Mutating a nanobody against ribosomal protein bS6

The starting design was a 122-residue nanobody, modelled against the beta sheet and a neighboring helix of bS6, a protein of the bacterial small ribosomal subunit. All structures and binding outcomes here were computed, not measured in an experiment.

Target sequence: MRRYEVMLILPAEADESVIGQAVERITKVVAEGGGAVGNIDRWGRKRLAFEIAKQNEGYYVVVDFAAEPTVITELERTLHLADEVLRFKVVVKGAAA

Starting nanobody: EVQLVESGGGVVQPGGSLRLSCAASGFTTGIGEVYWYRQAAGIERELIASITESGFAYYVDSVKGRFTISRDNSENTMYLQMNSLRAEDTGLYYCASDDADSLSFDPEDFYWGQGTLVTVSS

Predicted structure:
Amino acid sequence: MRRYEVMLILPAEADESVIGQAVERITKVVAEGGGAVGNIDRWGRKRLAFEIAKQNEGYYVVVDFAAEPTVITELERTLHLADEVLRFKVVVKGAAA
Amino acid sequence: EVQLVESGGGVVQPGGSLRLSCAASGFTTGIGEVYWYRQAAGIERELIASITESGFAYYVDSVKGRFTISRDNSENTMYLQMNSLRAEDTGLYYCASDDADSLSFDPEDFYWGQGTLVTVSS
């Protein structure tokens, strides 16, 4: 079990429903793999360093979670297919307790 | 020491193809996401494509369907296949990357290559 962060970029105008849907995708995949979601940190609207879907802003959310490394492939696949997720990045924070 | 070295640039006619390469060395935690940027004369450097460590690719609209980013982790080499080239594709092409444990899309946090020149002209 390791600790991870996933940073999501959602549409700049994402409302609570869209944000909740994106977080639920993460929670479901992580829980199905025996892990747990921790802190959910909303960074809010930020300018993009590049254009995504003809937009120059996005809504950033960072989600901490603990999971087995094998869960990461399924998480990435799920987020890649999610229409509300413009972009994401998963990083390892370290070993989970 | 981390190094990225681009190659494969050159002169090509409109409608032609080029394959750019980026050779990476010196990464200790692994090569994270790989980016291709381009810079036309008088314009700021712009992201055109990226590929994650797991192989998911992203493209800006102006190159989608024409360019393909890929990576060969066994060779530590990344590629940009450019097809159906247009005059507006002319510019200096850079590869960039971060460490596998970096949580950032900020170009100031990346490692950068020196660039390879692509000229599309008749």

Residues are numbered sequentially along each chain, not by an antibody scheme. The nanobody's third binding loop, CDR3, lay along the sheet, where Ser102 and Ser104 made backbone hydrogen bonds to target Lys89 and Asp98 formed a salt bridge with it. Leu103 rested on target Glu5, Met7 and Val91, Phe105 sat among target Met7, Ile9, Phe50, Arg87 and Lys89, and Pro107 leaned on target Ala49.

From CDR2, Ser54 hydrogen-bonded to Glu76 on the target's helix, while Phe56 covered target Glu76, Arg77 and His80. Target Arg87 also met the nanobody's Ser50 and Tyr58 and formed a salt bridge with Glu33 of CDR1. Framework Leu47 touched target Phe50. Each new design was made from the best one so far, called the template, and compared with it.

The first design, S102Y/F105Q/P107L, was predicted to be deleterious. It could not be placed reliably on the target. Replacing Phe105 with a polar glutamine may have left the greasy patch around target Met7, Ile9 and Phe50 poorly covered, though any of the three mutations could have contributed. The starting design remained the template.

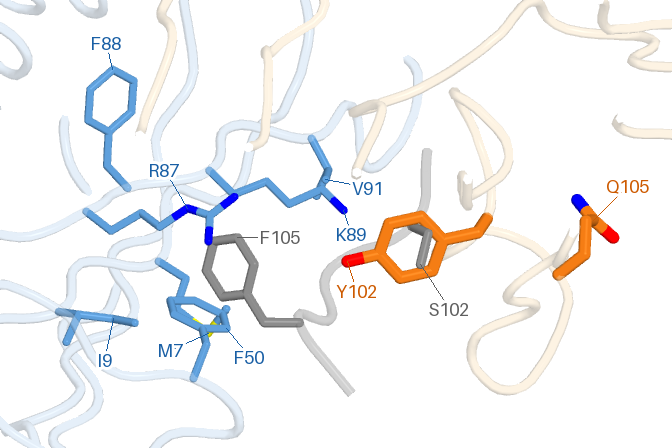
F105Q and S102Y laid onto the earlier pose, with old side chains in gray, new ones in orange, and target residues including Met7, Phe50 and Lys89 in blue. In every panel, a dashed line is a polar contact in that particular model; the text goes by what most predictions agree on, which may be fewer bonds.

E33Y came next and brought a large predicted gain. The glutamate's salt bridge with target Arg87 gave way to a tyrosine that lay against target Phe88 and Lys89 and hydrogen-bonded to the backbone of Phe88 and Val90. Nearby, the nanobody's Thr52 gained a hydrogen bond to target Glu76 and contact with Phe88, and Ser54 settled against Glu76. Tyrosine probably suited this strand because it can bury a ring while offering a hydroxyl to exposed backbone. This design became the template.

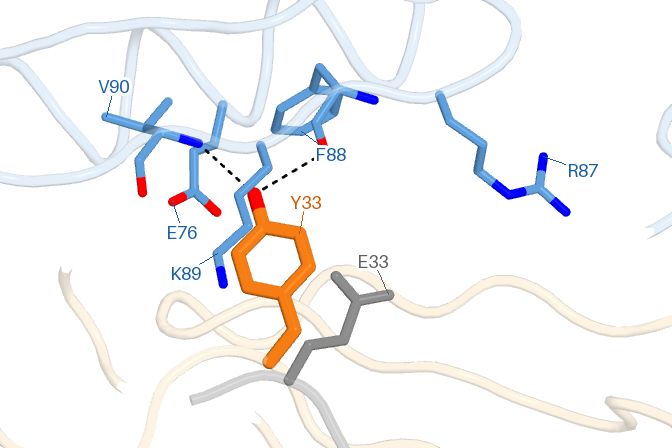
E33Y beside target Arg87, Phe88, Lys89 and Val90.

S104L was computed to be unfavorable. In the template, Ser104 only grazed target Met7. The leucine reached target Trp43, while the nanobody's Ser54 lost its packing against target Glu76. The added hydrophobic contact apparently did not pay off in this setting, and serine stayed.

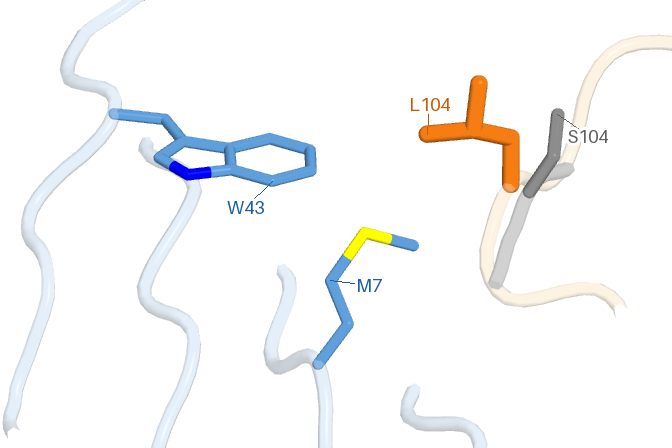
S104L with target Met7 and Trp43.

The combination Y33E/S102V/S104T was expected to hurt. Val102 kept the backbone hydrogen bond to target Lys89 and Thr104 made one too, but Glu33 merely brushed target Phe88 and Lys89. The Thr52 and Ser54 contacts that had arrived with the tyrosine also vanished, making the reversion a plausible cause, although it was not isolated.

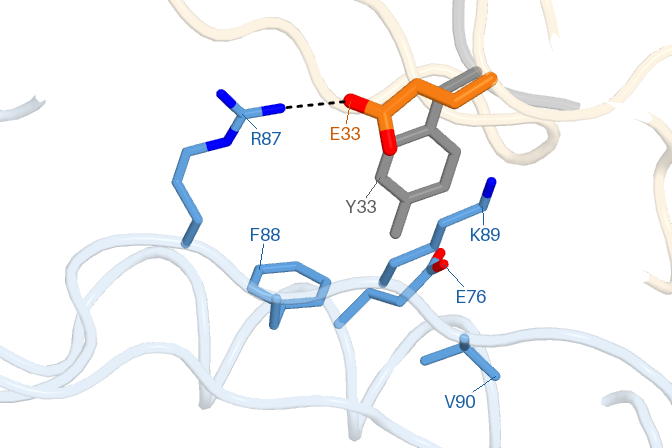
Y33E near target Arg87, Phe88, Lys89 and Val90.

Y33E/Y58R/F110Y gave a predicted loss. Tyr58 had rested on target His80, Arg87 and Phe88, whereas arginine kept only the His80 packing and put a positive charge near Arg87. Glu33 hardly reached target Lys89, and the nanobody's Leu47 left target Phe50 as packing shifted elsewhere. A new hydrogen bond from Tyr110 to target Arg87 seemingly could not offset the lost rings and the likely repulsion.

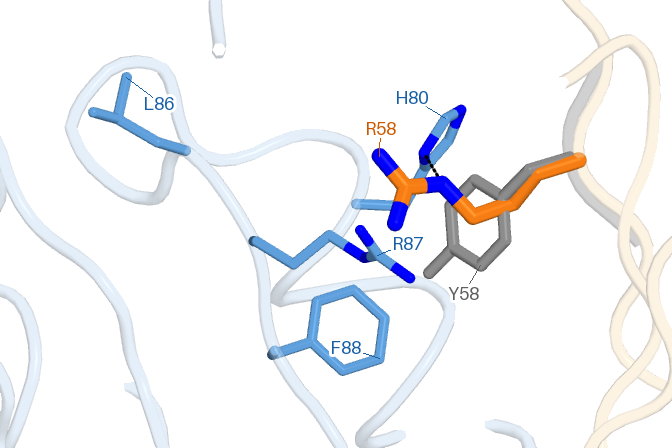
Y58R with target His80, Arg87 and Phe88, the old binder laid onto the new pose.

The pair S54E/S102A was predicted to be beneficial. Ser54 had hydrogen-bonded to target Thr73 and Glu76. The longer glutamate kept the Thr73 bond and extended its packing to target Ile72, despite sitting near the like charge of Glu76. Ala102 preserved the bond to target Lys89, which runs through the backbone and needs no serine hydroxyl. Broader coverage of the helix may explain the result, but neither mutation was tried alone. Both joined Tyr33 in the template.

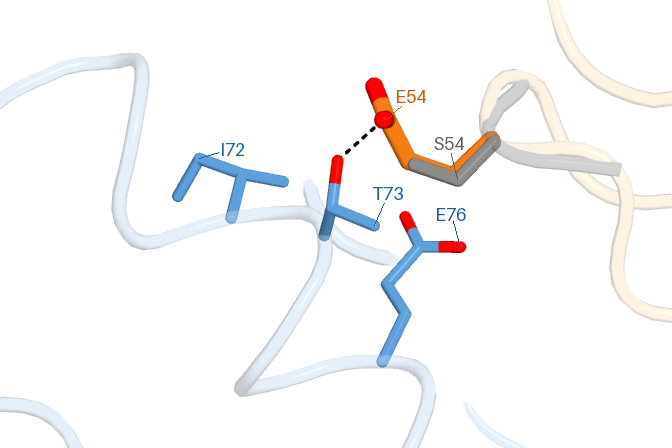
S54E against target Ile72, Thr73 and Glu76.

S104L, tried on this new template, was computed to be strongly unfavorable. Where serine had lightly touched target Met7, the leucine variant had no dependable binding pose, so no contacts could explain the size of the drop.

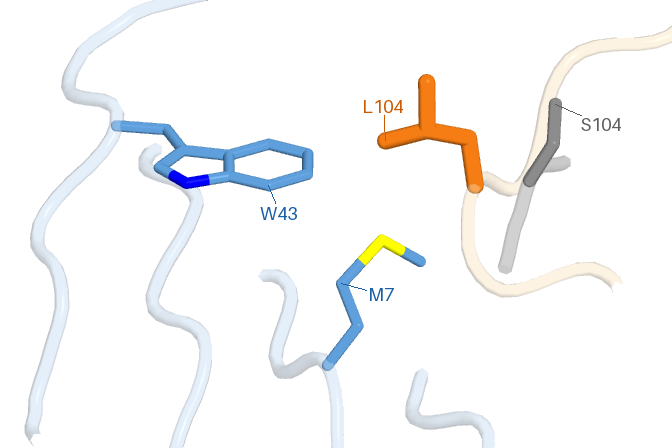
S104L near target Met7 and Trp43.

Y33L/F56D was predicted to be highly damaging. Its placement was uncertain, but the template showed what had been given up. Leucine has no hydroxyl to replace Tyr33's bonds to the target backbone. Phe56 had spread across target Thr73, Glu76, Arg77 and His80, and aspartate would presumably cover less of that helix while adding negative charge near Glu76.

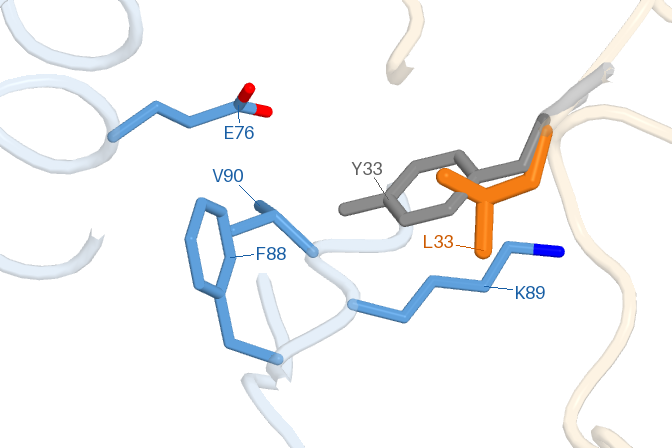
Y33L laid onto the earlier pose, with target Phe88, Lys89 and Val90.

With Y33E/Y58K/A102S came a large predicted loss, and no trustworthy pose. Serine at 102 had already supported the backbone bond to target Lys89 in earlier templates, so suspicion fell more on the removal of two tyrosines that both touched target Phe88. Lys58 might also have been repelled by target Arg87.

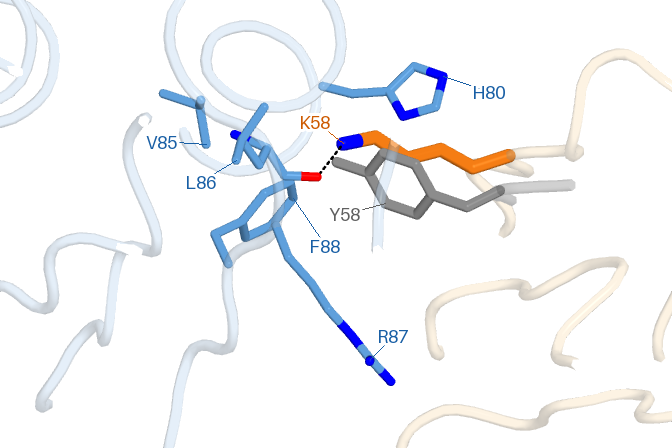
Y58K beside target His80, Arg87 and Phe88.

Y33E/T52S was expected to hurt badly. Thr52 had hydrogen-bonded to target Glu76 and touched Phe88, and serine retains the hydroxyl but lacks the methyl group. With Tyr33's ring gone too, target Phe88 may have lost two partners at once, though the modelled complex was too uncertain to show it.

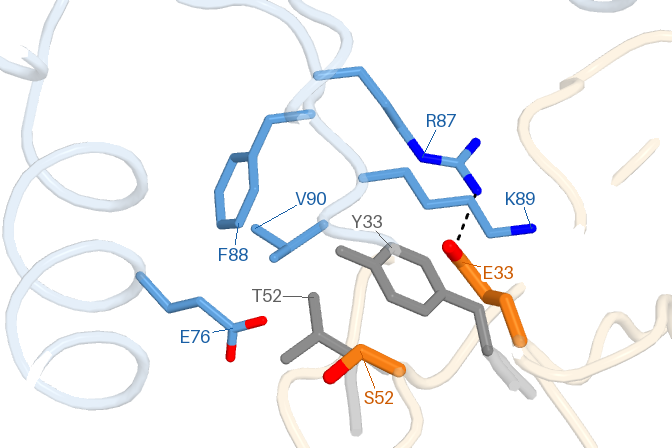
Y33E and T52S with target Glu76, Phe88 and Lys89.

The single mutation F105R was predicted to be severely deleterious. The phenylalanine had nestled among target Met7, Ile9, Phe50, Arg87, Phe88 and Lys89, and the arginine variant found no convincing fit. A hydrophobic patch bordered by two positive residues is likely a poor home for another positive charge.

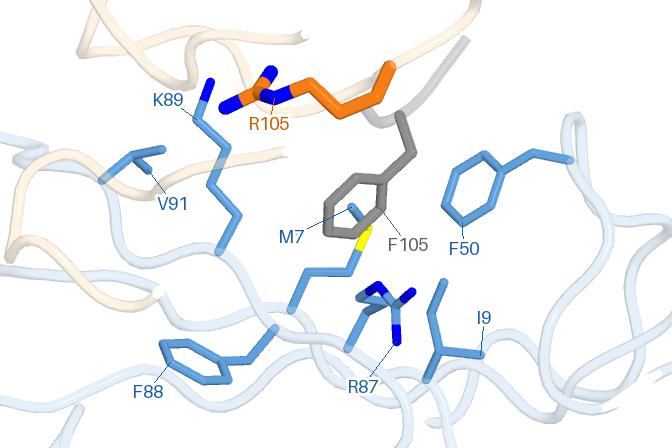
F105R laid onto the earlier pose, among target Met7, Ile9, Phe50, Arg87 and Lys89.

L103K was computed to be very unfavorable. Leu103 had been lying on target Met7, Val62 and Val91, all nonpolar, and with lysine the nanobody could no longer be positioned with confidence. The probable reason is the cost of stripping water from a charged amine to set it on such a surface.

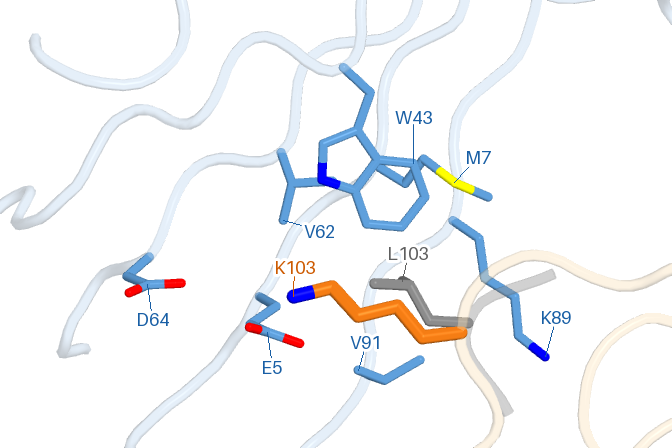
L103K laid onto the earlier pose, near target Met7, Val62 and Val91.

For Y58Q/D98E/D106Y, the result was a steep predicted loss. The design removed Tyr58's ring from target His80, Arg87 and Phe88, lengthened the acid that paired with target Lys89, and added bulk at Asp106, which had no consistent target contact. Without a reliable pose, these effects could not be separated.

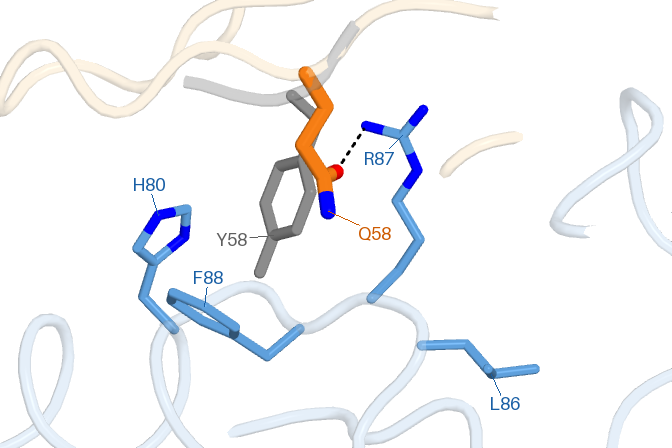
Y58Q with target His80, Arg87 and Phe88.

E54Q/Y58W/P107W was predicted to be very damaging. Gln54 removed the like-charge pairing with target Glu76 but lost the contacts with Ile72 and Thr73, including the hydrogen bond. Trp58 touched target Arg87 without reaching His80 or Phe88, and Trp107 met only target Ala49, as proline had. The larger rings brought no new partners, and the thinner CDR2 contacts may account for the decline. The template stayed E33Y/S54E/S102A.

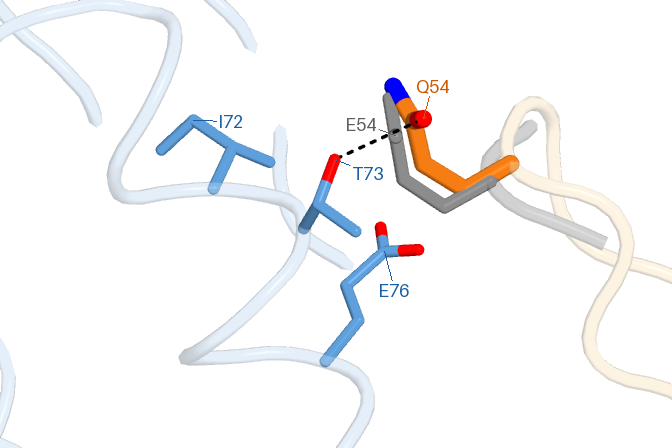
E54Q beside target Ile72, Thr73 and Glu76.

G30S/D101S/S104L was predicted to be advantageous. Where Ser104 had skimmed target Met7, leucine now lay against target Met7, Trp43 and Tyr60, although the nanobody's Phe105 lost contact with target Phe88. Position 30 made no lasting contact before or after, and position 101 stayed at the fringe near target Val91. Since S104L alone had been computed to be strongly unfavorable on the same template, one or both serines evidently changed its effect. They may have let the loops settle differently, but the contacts did not show how. All three mutations were kept.

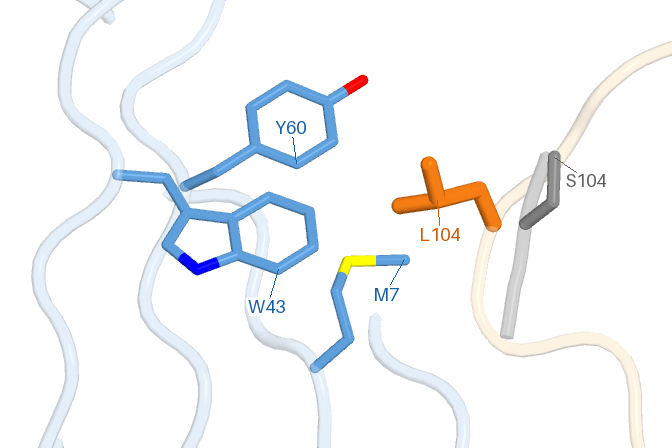
S104L with target Met7, Trp43 and Tyr60.

A100R/F105R was expected to hurt considerably. Ala100 had made only glancing contact with target Lys89 and Val91, while Phe105 had filled the space among target Met7, Ile9, Phe50, Arg87 and Lys89. With both arginines, no credible pose emerged. Each would have added positive charge near target Lys89, and F105R alone had already given a large predicted loss on the previous template, so it may have been enough to explain this result. Neither mutation was carried forward.

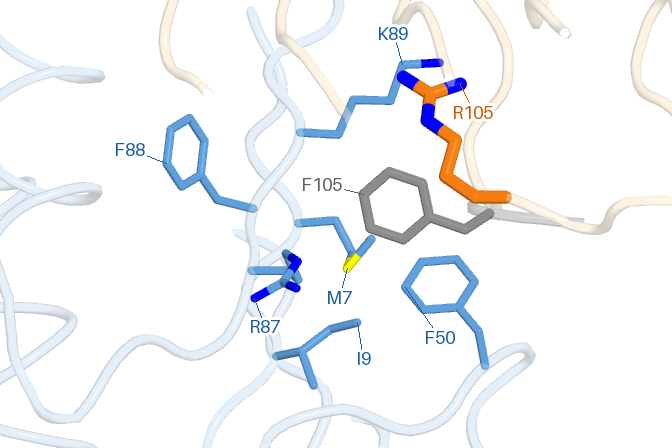
F105R laid onto the earlier pose, with target Met7, Ile9, Phe50, Arg87, Phe88 and Lys89.

The best design overall was therefore G30S/E33Y/S54E/D101S/S102A/S104L, relative to the start. It had a confidently modelled interface and represented a large predicted gain over the starting nanobody.

Final nanobody: EVQLVESGGGVVQPGGSLRLSCAASGFTTSIGYVYWYRQAAGIERELIASITEEGFAYYVDSVKGRFTISRDNSENTMYLQMNSLRAEDTGLYYCASDDASALLFDPEDFYWGQGTLVTVSS

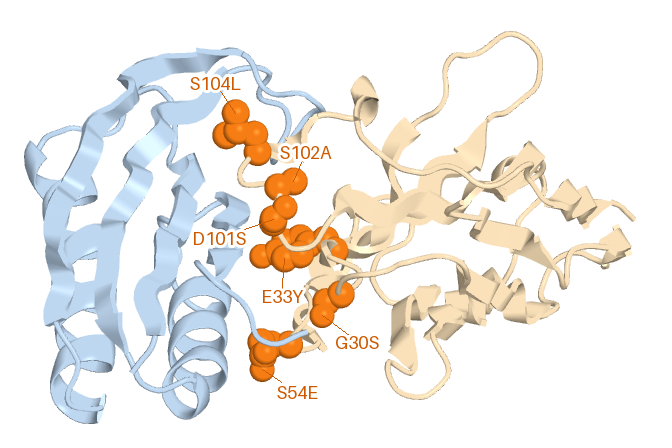
The whole final complex, with the target in pale blue, the nanobody in pale orange and the side chains that differ from the start as orange spheres.

Against bS6, the predictions favored hydrophobic CDR3 side chains on the sheet around target Met7, namely leucine at nanobody position 103 and phenylalanine at 105. Leucine at 104 extended that cover to target Trp43 and Tyr60, but was favored only alongside G30S/D101S. Tyrosine at 33 gave the clearest single predicted gain, combining ring packing with hydrogen bonding to the target backbone at Phe88. Target Lys89 was held by a salt bridge from Asp98 and backbone bonds from Asp99 and Ala102.

Along the helix, the favored designs kept the nanobody's Phe56 and Tyr58 rings, with Thr52 and Glu54 supplying hydrogen bonds to target Glu76 and Thr73, although these positions were only changed in combinations. The predictions argued against positive charge at 103 or 105, and against every combination that gave up Tyr33 or Tyr58, including those that put arginine or lysine at 58, next to target Arg87.